# Designing a nanobody for a helix, loop and strand on a phage head protein

What is the target? It is a phage head morphogenesis domain-containing protein from the Pseudomonas syringae group; proteins of this family help assemble viral heads. The sequence used may be one domain of a longer protein.

Target sequence: MKRELDLKTQVSDEELNAMRMRNLEADIAEYSRLGFEVLYMHLSGLSSVSRRSHVERSGELFTGQEMIDWWSREENSVACRCSFAAVMVDQDGKPRSELLVTRVRQARDKWLAG

What is the binder? It is a nanobody, a single antibody domain that grips with three loops, CDR1, CDR2 and CDR3. Residues are numbered straight along each chain.

Starting sequence: QVQLQESGGGLVQAGGSLRLSCAASGSISGIRSTGWYRQAPGKLRELVAAIMSSGFTKYADSVKGRFTISRDNAKNTVYLQMNSLKAEDTAVYYCNAFKSRGYDTDDYWGQGTQVTVSS

Backbone model:
């Protein structure tokens, strides 16, 4: 009874990652279908319990497949609360607006320094 | 399920303007994009403009600078402002919403509204 009730009130790392992956895959498909040139920025919450290796990714840009591959590995997805945002890029992969990327990287660098 | 109600089509002189509206109702949570497509007689349906839930917009090359897509989130309505209309813009315009929920994906379409541009 108590163990079953606890399971009903908890969302597992597997369930959280599945939802994140479905959202990522849906966005990848729709941006591609509509012809957007995008990369995906990794986003850490930058909390006191964030893993350093995940924080180091924050503000960096990846292809959709790179993001899928990374979260497909259990060592990366377990206890991970990171998210992502699409960033429009030119054909060389450079962000069309650097404001958000710069702000995210600045926040990351402050966390790492301190 | 999503219902899309289009309005604003009609007959207009070349160089004129029209504003199309697409009001969405029903189970609208999970809509990833809303857009306008058009189909002229004997041609394939083509994208005119789309707006992502993120706010990013995309336009067909043939309409850039003349058409503007926008969204009113309070009314769940997407607009297509069509300026400097040309004869080649004559078509049936369809509203589309792409919805993704879990592993299920669906496209929803309006019934279409006729836009006719006379010279």
């Amino acid at each position: 009874m108590k163990r079953e009730l606890d399971l009903k009130t908890q969302v597992s790392d597997e369930e959280l990652n599945a939802m994140r992956m479905r959202n990522l895959e849906a966005d990848i498909a729709e941006y591609s279908r509509l012809g957007f040139e995008v990369l995906y920025m990794h986003l850490s919450g930058l909390s006191s319990v964030s893993r350093r290796s995940h924080v180091e990714r924050s503000g960096e840009l990846f292809t959709g497949q790179e993001m899928i591959d990374w979260w497909s590995r259990e060592e990366n997805s377990v206890a991970c609360r990171c998210s992502f945002a699409a960033v429009m890029v030119d054909q060389d992969g450079k962000p069309r607006s650097e404001l958000l990327v710069t702000r995210v990287r600045q926040a990351r660098d402050k966390w790492l320094a301190g | 399920q999503v219902q899309l109600q289009e309005s604003g089509g009609g007959l207009v002189q070349a160089g004129g303007s029209l504003r199309l509206s697409c009001a969405a109702s029903g189970s609208i949570s999970g809509i990833r994009s809303t857009g306008w497509y058009r189909q002229a007689p004997g041609k394939l349906r083509e994208l005119v403009a789309a707006i992502m839930s993120s706010g990013f917009t995309k336009y067909a090359d043939s309409v850039k600078g003349r058409f503007t897509i926008s969204r009113d989130n309070a009314k769940n309505t997407v607009y297509l402002q069509m300026n400097s209309l040309k004869a080649e813009d004559t078509a049936v315009y369809y509203c589309n919403a792409f919805k993704s929920r879990g592993y299920d994906t669906d496209d929803y379409w309006g019934q279409g509204t006729q836009v006719t541009v006379s010279s």

How are the effects known? Nothing here was measured: structures and outcomes alike are computed by a structure prediction model.

Where does the binder sit? In the model it covers a target helix (N23, A26, D27, E30, Y31, R33, L34), the loop after it (G35, F36) and a strand (A86, V87, M88). The helix offers charge; F36 and the strand offer a greasy patch. Binder CDR1 lies along the helix, CDR2 reaches the loop and strand, and CDR3 adds contacts on the helix.

## CDR2 and CDR1 over the helix, loop and strand

Step 1. Does F56G + G102R sacrifice predicted binding strength? In the starting design, F56 in CDR2 packs against target Y31, F36, A86 and M88. G102 in CDR3 only grazes target R22.

Result: Yes, much of the predicted strength is sacrificed, and the starting design remains the running best. Neither new residue is placed with confidence. Glycine has no side chain to fill the greasy patch, and R102 brings positive charge near R22; either could contribute, and the pair can't be separated.

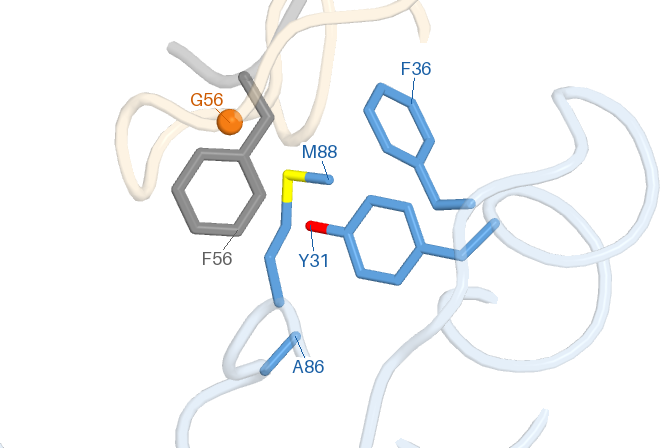
Close-up of F56G, with the old side chain in gray, the new residue in orange and target Y31, F36, A86 and M88 in blue. These views use one predicted model apiece and draw its polar contacts as dashes; only those that persist from model to model count as bonds in the text.

Step 2. Is the predicted binding of the binder to the target lower or higher after R32H + K58F? R32 in CDR1 hydrogen-bonds to target N23, packs on N23 and A26, and forms a salt bridge with D27. K58 in CDR2 hydrogen-bonds to the backbone of G35 and lies against F36.

Result: Lower, by a wide margin, so the running best stands. The model settles on no reliable position for H32 or F58. A likely factor is the loss of positive charge facing D27, though K58F may share the blame.

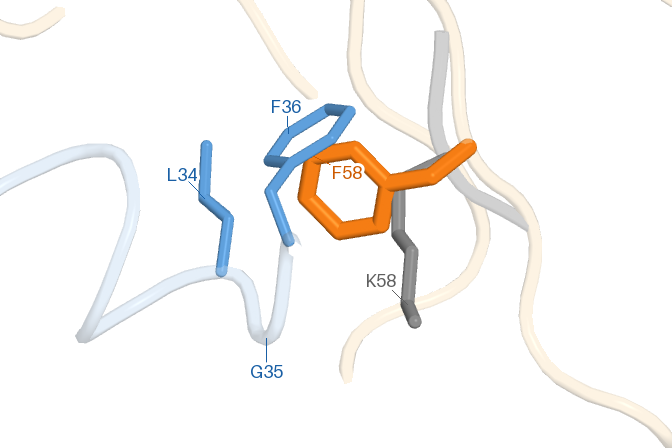
Close-up of K58F, the variant laid onto the earlier design's pose, with target L34, G35 and F36.

Step 3. Does S33R make this binder stickier to the target, as predicted? S33 in CDR1 is a small residue that hydrogen-bonds to target E30 and packs against it.

Result: No, it is predicted to be far less sticky, and the mutation is dropped. R33 has no confidently modelled position. Arginine's charge could in principle suit E30, so its bulk is the likelier problem.

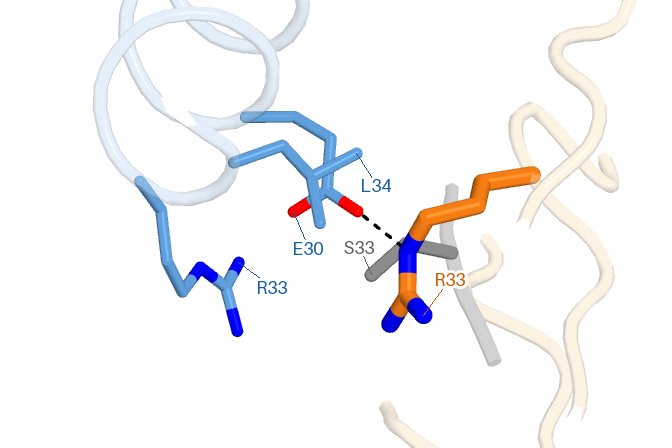
Close-up of S33R, with target E30, R33 and L34.

Step 4. Can the F56I variant out-bind the running best in the model? F56 is still the aromatic residue spread over Y31, F36, A86 and M88.

Result: No, it roughly ties, and F56 is kept. I56 touches only F36 and M88. Elsewhere, M52 gains packing on L34, N96 a hydrogen bond to R33, and F98 packing on R33, while R32 loses its bond to N23 and S33 its contacts with E30. Isoleucine is still greasy, which may be why the patch tolerates it.

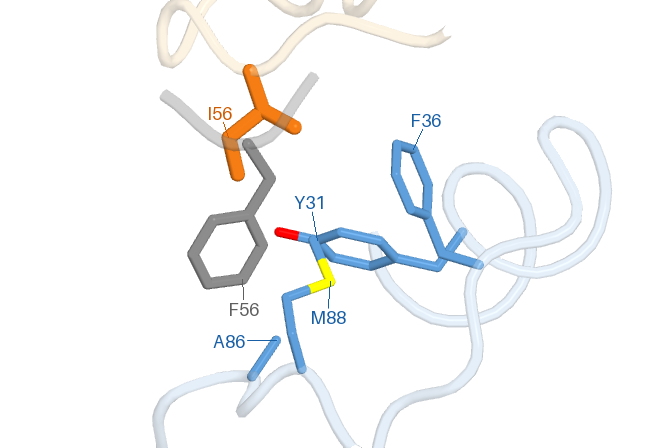
Close-up of F56I, with target Y31, F36, A86 and M88.

## CDR2 and the tip of CDR3

Step 5. Explain what A50P + S100N does to the predicted binding of the binder. A50 in CDR2 packs on target L34, and S100 in CDR3 makes slight contact with A26.

Result: It enhances predicted binding, and the double mutant becomes the running best. P50 packs on both L34 and F36, while N100 holds no steady contact. The larger nonpolar surface of proline may help, but this step alone can't assign the credit.

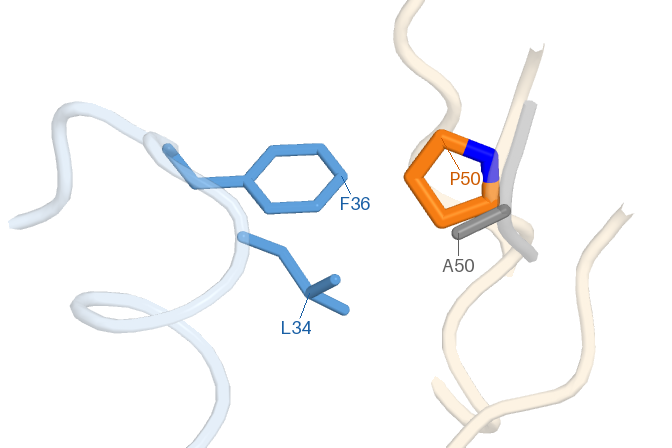
Close-up of A50P, with target L34 and F36.

Step 6. Does R101F sacrifice predicted binding strength? R101, near the tip of CDR3, brushes target E25 and A29.

Result: No, predicted strength is essentially preserved, but with no gain the running best keeps R101. F101 packs on R22 and A26, and N100 picks up a hydrogen bond to N23. These extra contacts bring no predicted benefit, and the model doesn't show why.

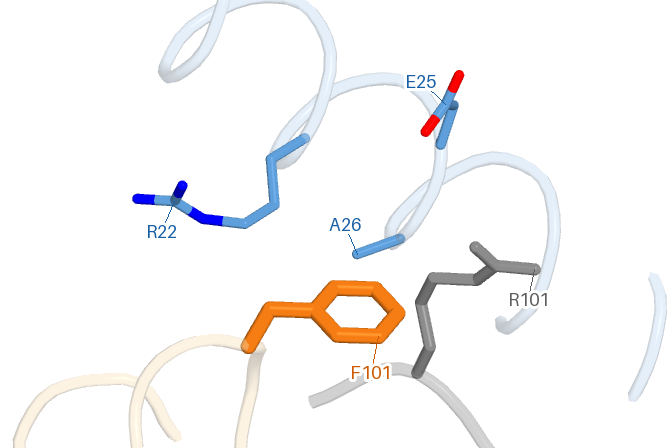
Close-up of R101F, the old binder laid onto the new pose, with target R22, E25 and A26.

Step 7. Is the predicted binding lower or higher after R32K + T57F? In the running best, R32 packs on A26 and E30 and keeps its salt bridge with D27. T57 in CDR2 lightly touches F36.

Result: Lower, and by a large margin; both mutations are dropped. K32 keeps the salt bridge and packs on D27, but no longer on A26 or E30. F57 touches F36 as lightly as T57 did. Positive charge alone may not be enough at position 32, though T57F could also be at fault.

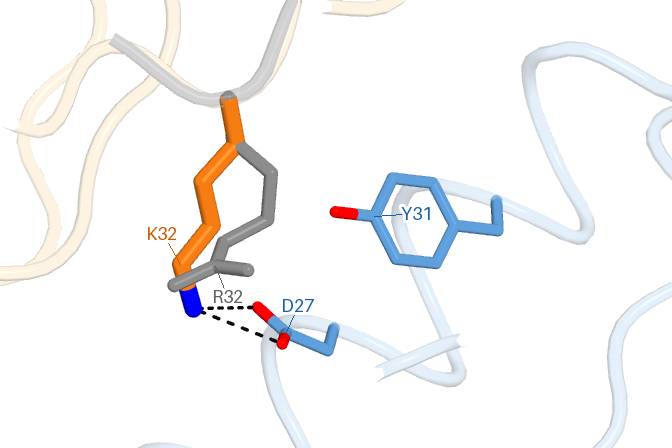
Close-up of R32K, the old binder laid onto the new pose, with target D27 and Y31.

## CDR3 and CDR2 on either side of the helix

Step 8. Does F98L make this binder stickier to the target, as predicted? F98 in CDR3 packs on target E30.

Result: No, it is predicted to be much less sticky, and F98 stays. L98 is not confidently placed. Leucine is greasy too, so loss of greasiness is a poor explanation, and the contacts offer no better one.

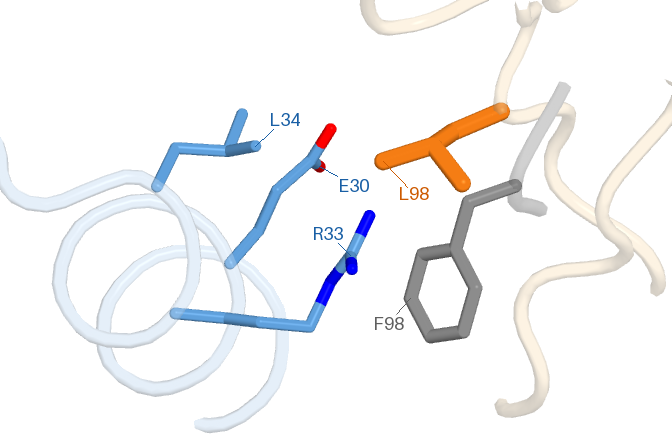
Close-up of F98L, with target E30, R33 and L34.

Step 9. Can the F56Y variant out-bind the running best in the model? F56 now packs on Y31, F36, A86, V87 and M88.

Result: Yes, it is predicted to, and Y56 joins the running best. Y56 still packs on Y31, F36, V87 and M88, and its side chain adds hydrogen bonds to the backbone of A86 and M88. Tyrosine probably helps by keeping the aromatic ring while adding a polar group.

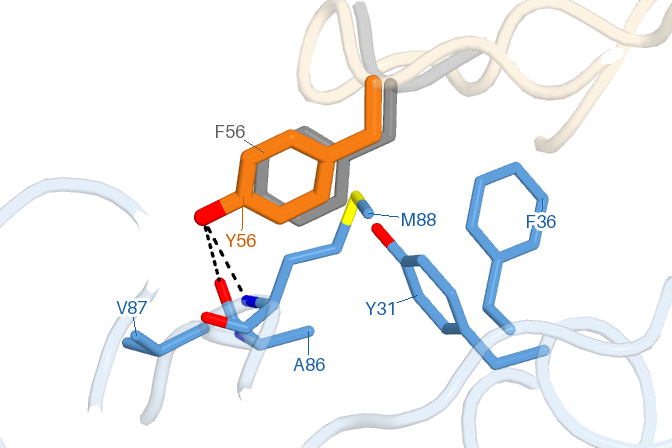
Close-up of F56Y, with target Y31, F36, A86, V87 and M88.

Step 10. Explain what F98V does to the predicted binding of the binder. F98 still packs on E30.

Result: It enhances predicted binding, and V98 is carried forward. V98 also packs on E30, and R32 now packs there too. The smaller side chain may give R32 room, but that doesn't explain why leucine did so poorly here.

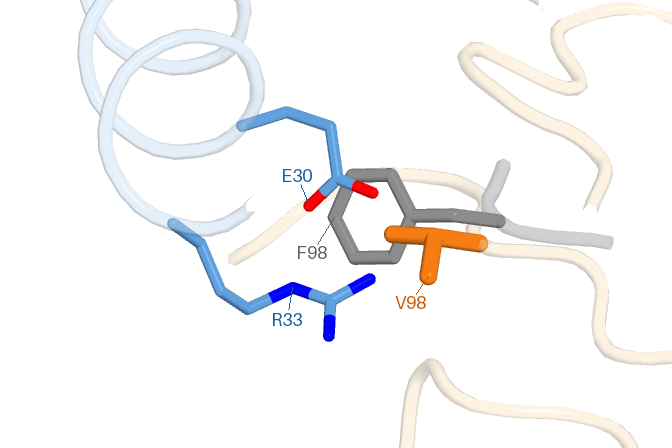
Close-up of F98V, with target E30 and R33.

Step 11. Does N100S sacrifice predicted binding strength? N100, which arrived together with A50P, has no steady contact with the target.

Result: No, predicted strength is about the same, and N100 stays in the running best. S100 merely grazes A26. Since asparagine and serine look interchangeable here, the earlier gain more likely came from A50P.

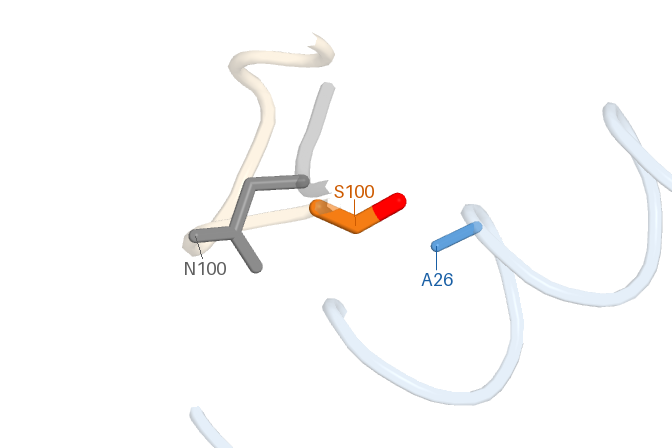
Close-up of N100S, with target A26.

## CDR1 and CDR3 along the helix

Step 12. Is the predicted binding lower or higher after S33G? S33 hydrogen-bonds to E30 and packs on it.

Result: Lower, by a large margin, so S33 is retained. G33 makes no steady contact with the target. Glycine lacks the hydroxyl group that could bond to E30, which probably matters.

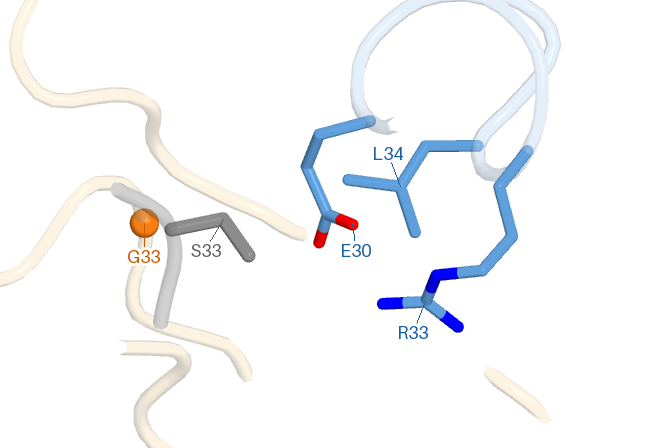
Close-up of S33G, with target E30, R33 and L34.

Step 13. Does S33L make this binder stickier to the target, as predicted? The same serine and its contacts with E30 are at stake.

Result: No, the variant is predicted to be far less sticky, and the running best is unchanged. L33 has no confident placement. Leucine is bulkier and can't hydrogen-bond through its side chain, a likely poor match for charged E30.

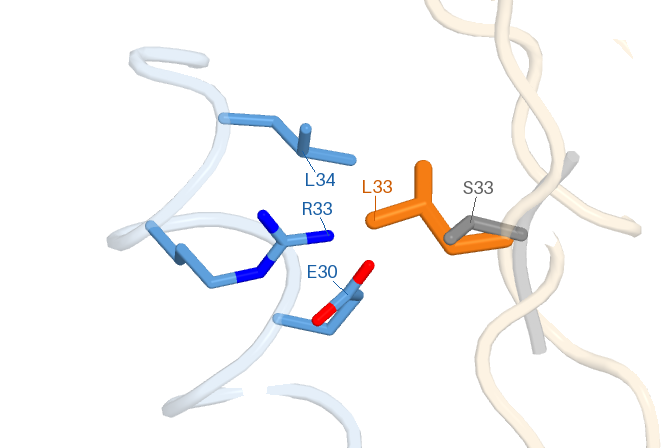
Close-up of S33L, the variant laid onto the earlier design's pose, with target E30, R33 and L34.

Step 14. Can the R101K variant out-bind the running best in the model? R101 has no steady contact with the target in the current design.

Result: No, it about ties, and R101 stays. K101 has no steady contact either. One positive residue replaces another away from any firm contact, so little change is unsurprising.

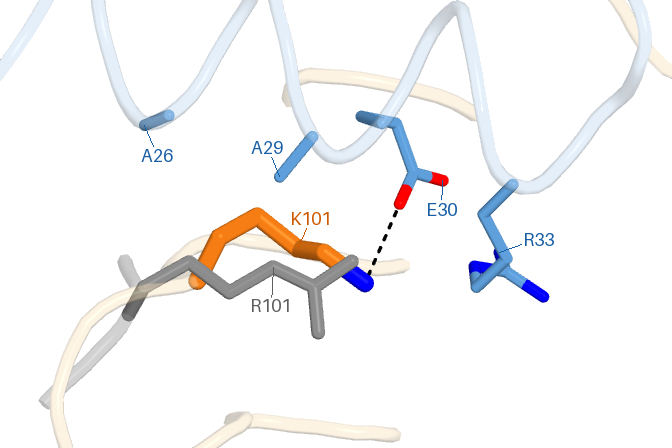
Close-up of R101K, with target A26, A29, E30 and R33.

Step 15. Explain what N96I does to the predicted binding of the binder. N96 in CDR3 lightly touches target R33.

Result: It impairs predicted binding, plainly though not drastically, and N96 is kept. I96 has no steady contact, and L47 in the framework loses its packing on L34. A greasy side chain is probably a poor neighbor for charged R33.

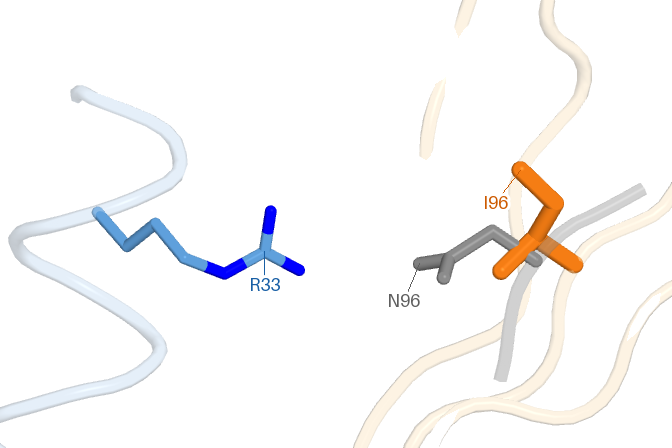
Close-up of N96I, with target R33.

Step 16. Does R32M + V98I sacrifice predicted binding strength? R32 packs on A26 and E30 and forms a salt bridge with D27; V98 packs on E30.

Result: Yes, there is a plain predicted loss, and both mutations are rejected. M32 still packs on A26 and E30, and I98 on E30, but the salt bridge is gone. Losing that charge pairing is the likeliest cause, though V98I may contribute.

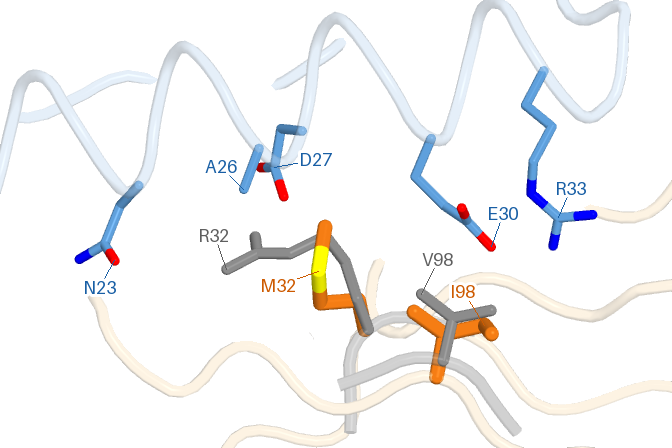
Close-up of R32M + V98I, with target N23, A26, D27, E30 and R33.

## The whole interface

Which design is the overall best? It is the one carrying A50P, S100N, F56Y and F98V, and it is predicted to bind far better than the starting design.

Final sequence: QVQLQESGGGLVQAGGSLRLSCAASGSISGIRSTGWYRQAPGKLRELVAPIMSSGYTKYADSVKGRFTISRDNAKNTVYLQMNSLKAEDTAVYYCNAVKNRGYDTDDYWGQGTQVTVSS

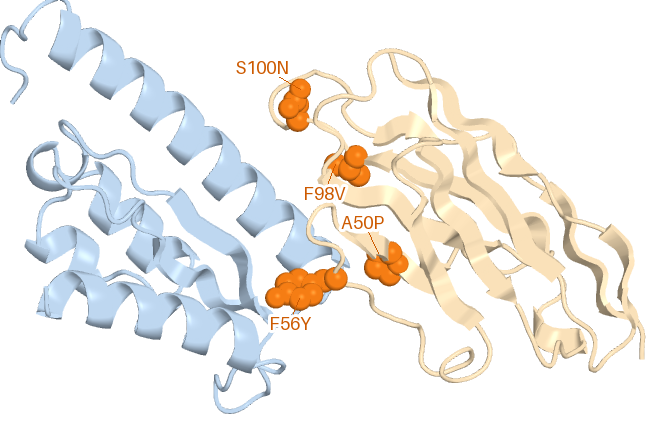
The whole final complex, with the target in pale blue, the binder in pale orange and the side chains that differ from the start as orange spheres.

What does this target want from a binder, according to the predictions?

At position 56, they favor an aromatic residue over the F36 and strand patch, best of all tyrosine, which also bonds to the strand's backbone. Isoleucine is tolerated; glycine is best avoided, though it was tried only alongside G102R.

At position 33, they favor small, polar serine beside E30. Arginine, glycine and leucine all cost a great deal.

At position 32, they favor arginine, which combines a salt bridge to D27 with packing on A26 and E30. Histidine, lysine and methionine all came with losses, but always beside a second mutation.

At position 98, valine is favored over phenylalanine, and leucine is to be avoided. Isoleucine remains uncertain, and the contacts don't explain this ranking.

At position 50, proline over L34 and F36 is the probable source of an early gain. At position 96, asparagine is favored over isoleucine near R33. Positions 100 and 101 tolerate the changes tried, so they are poor places to look for large gains.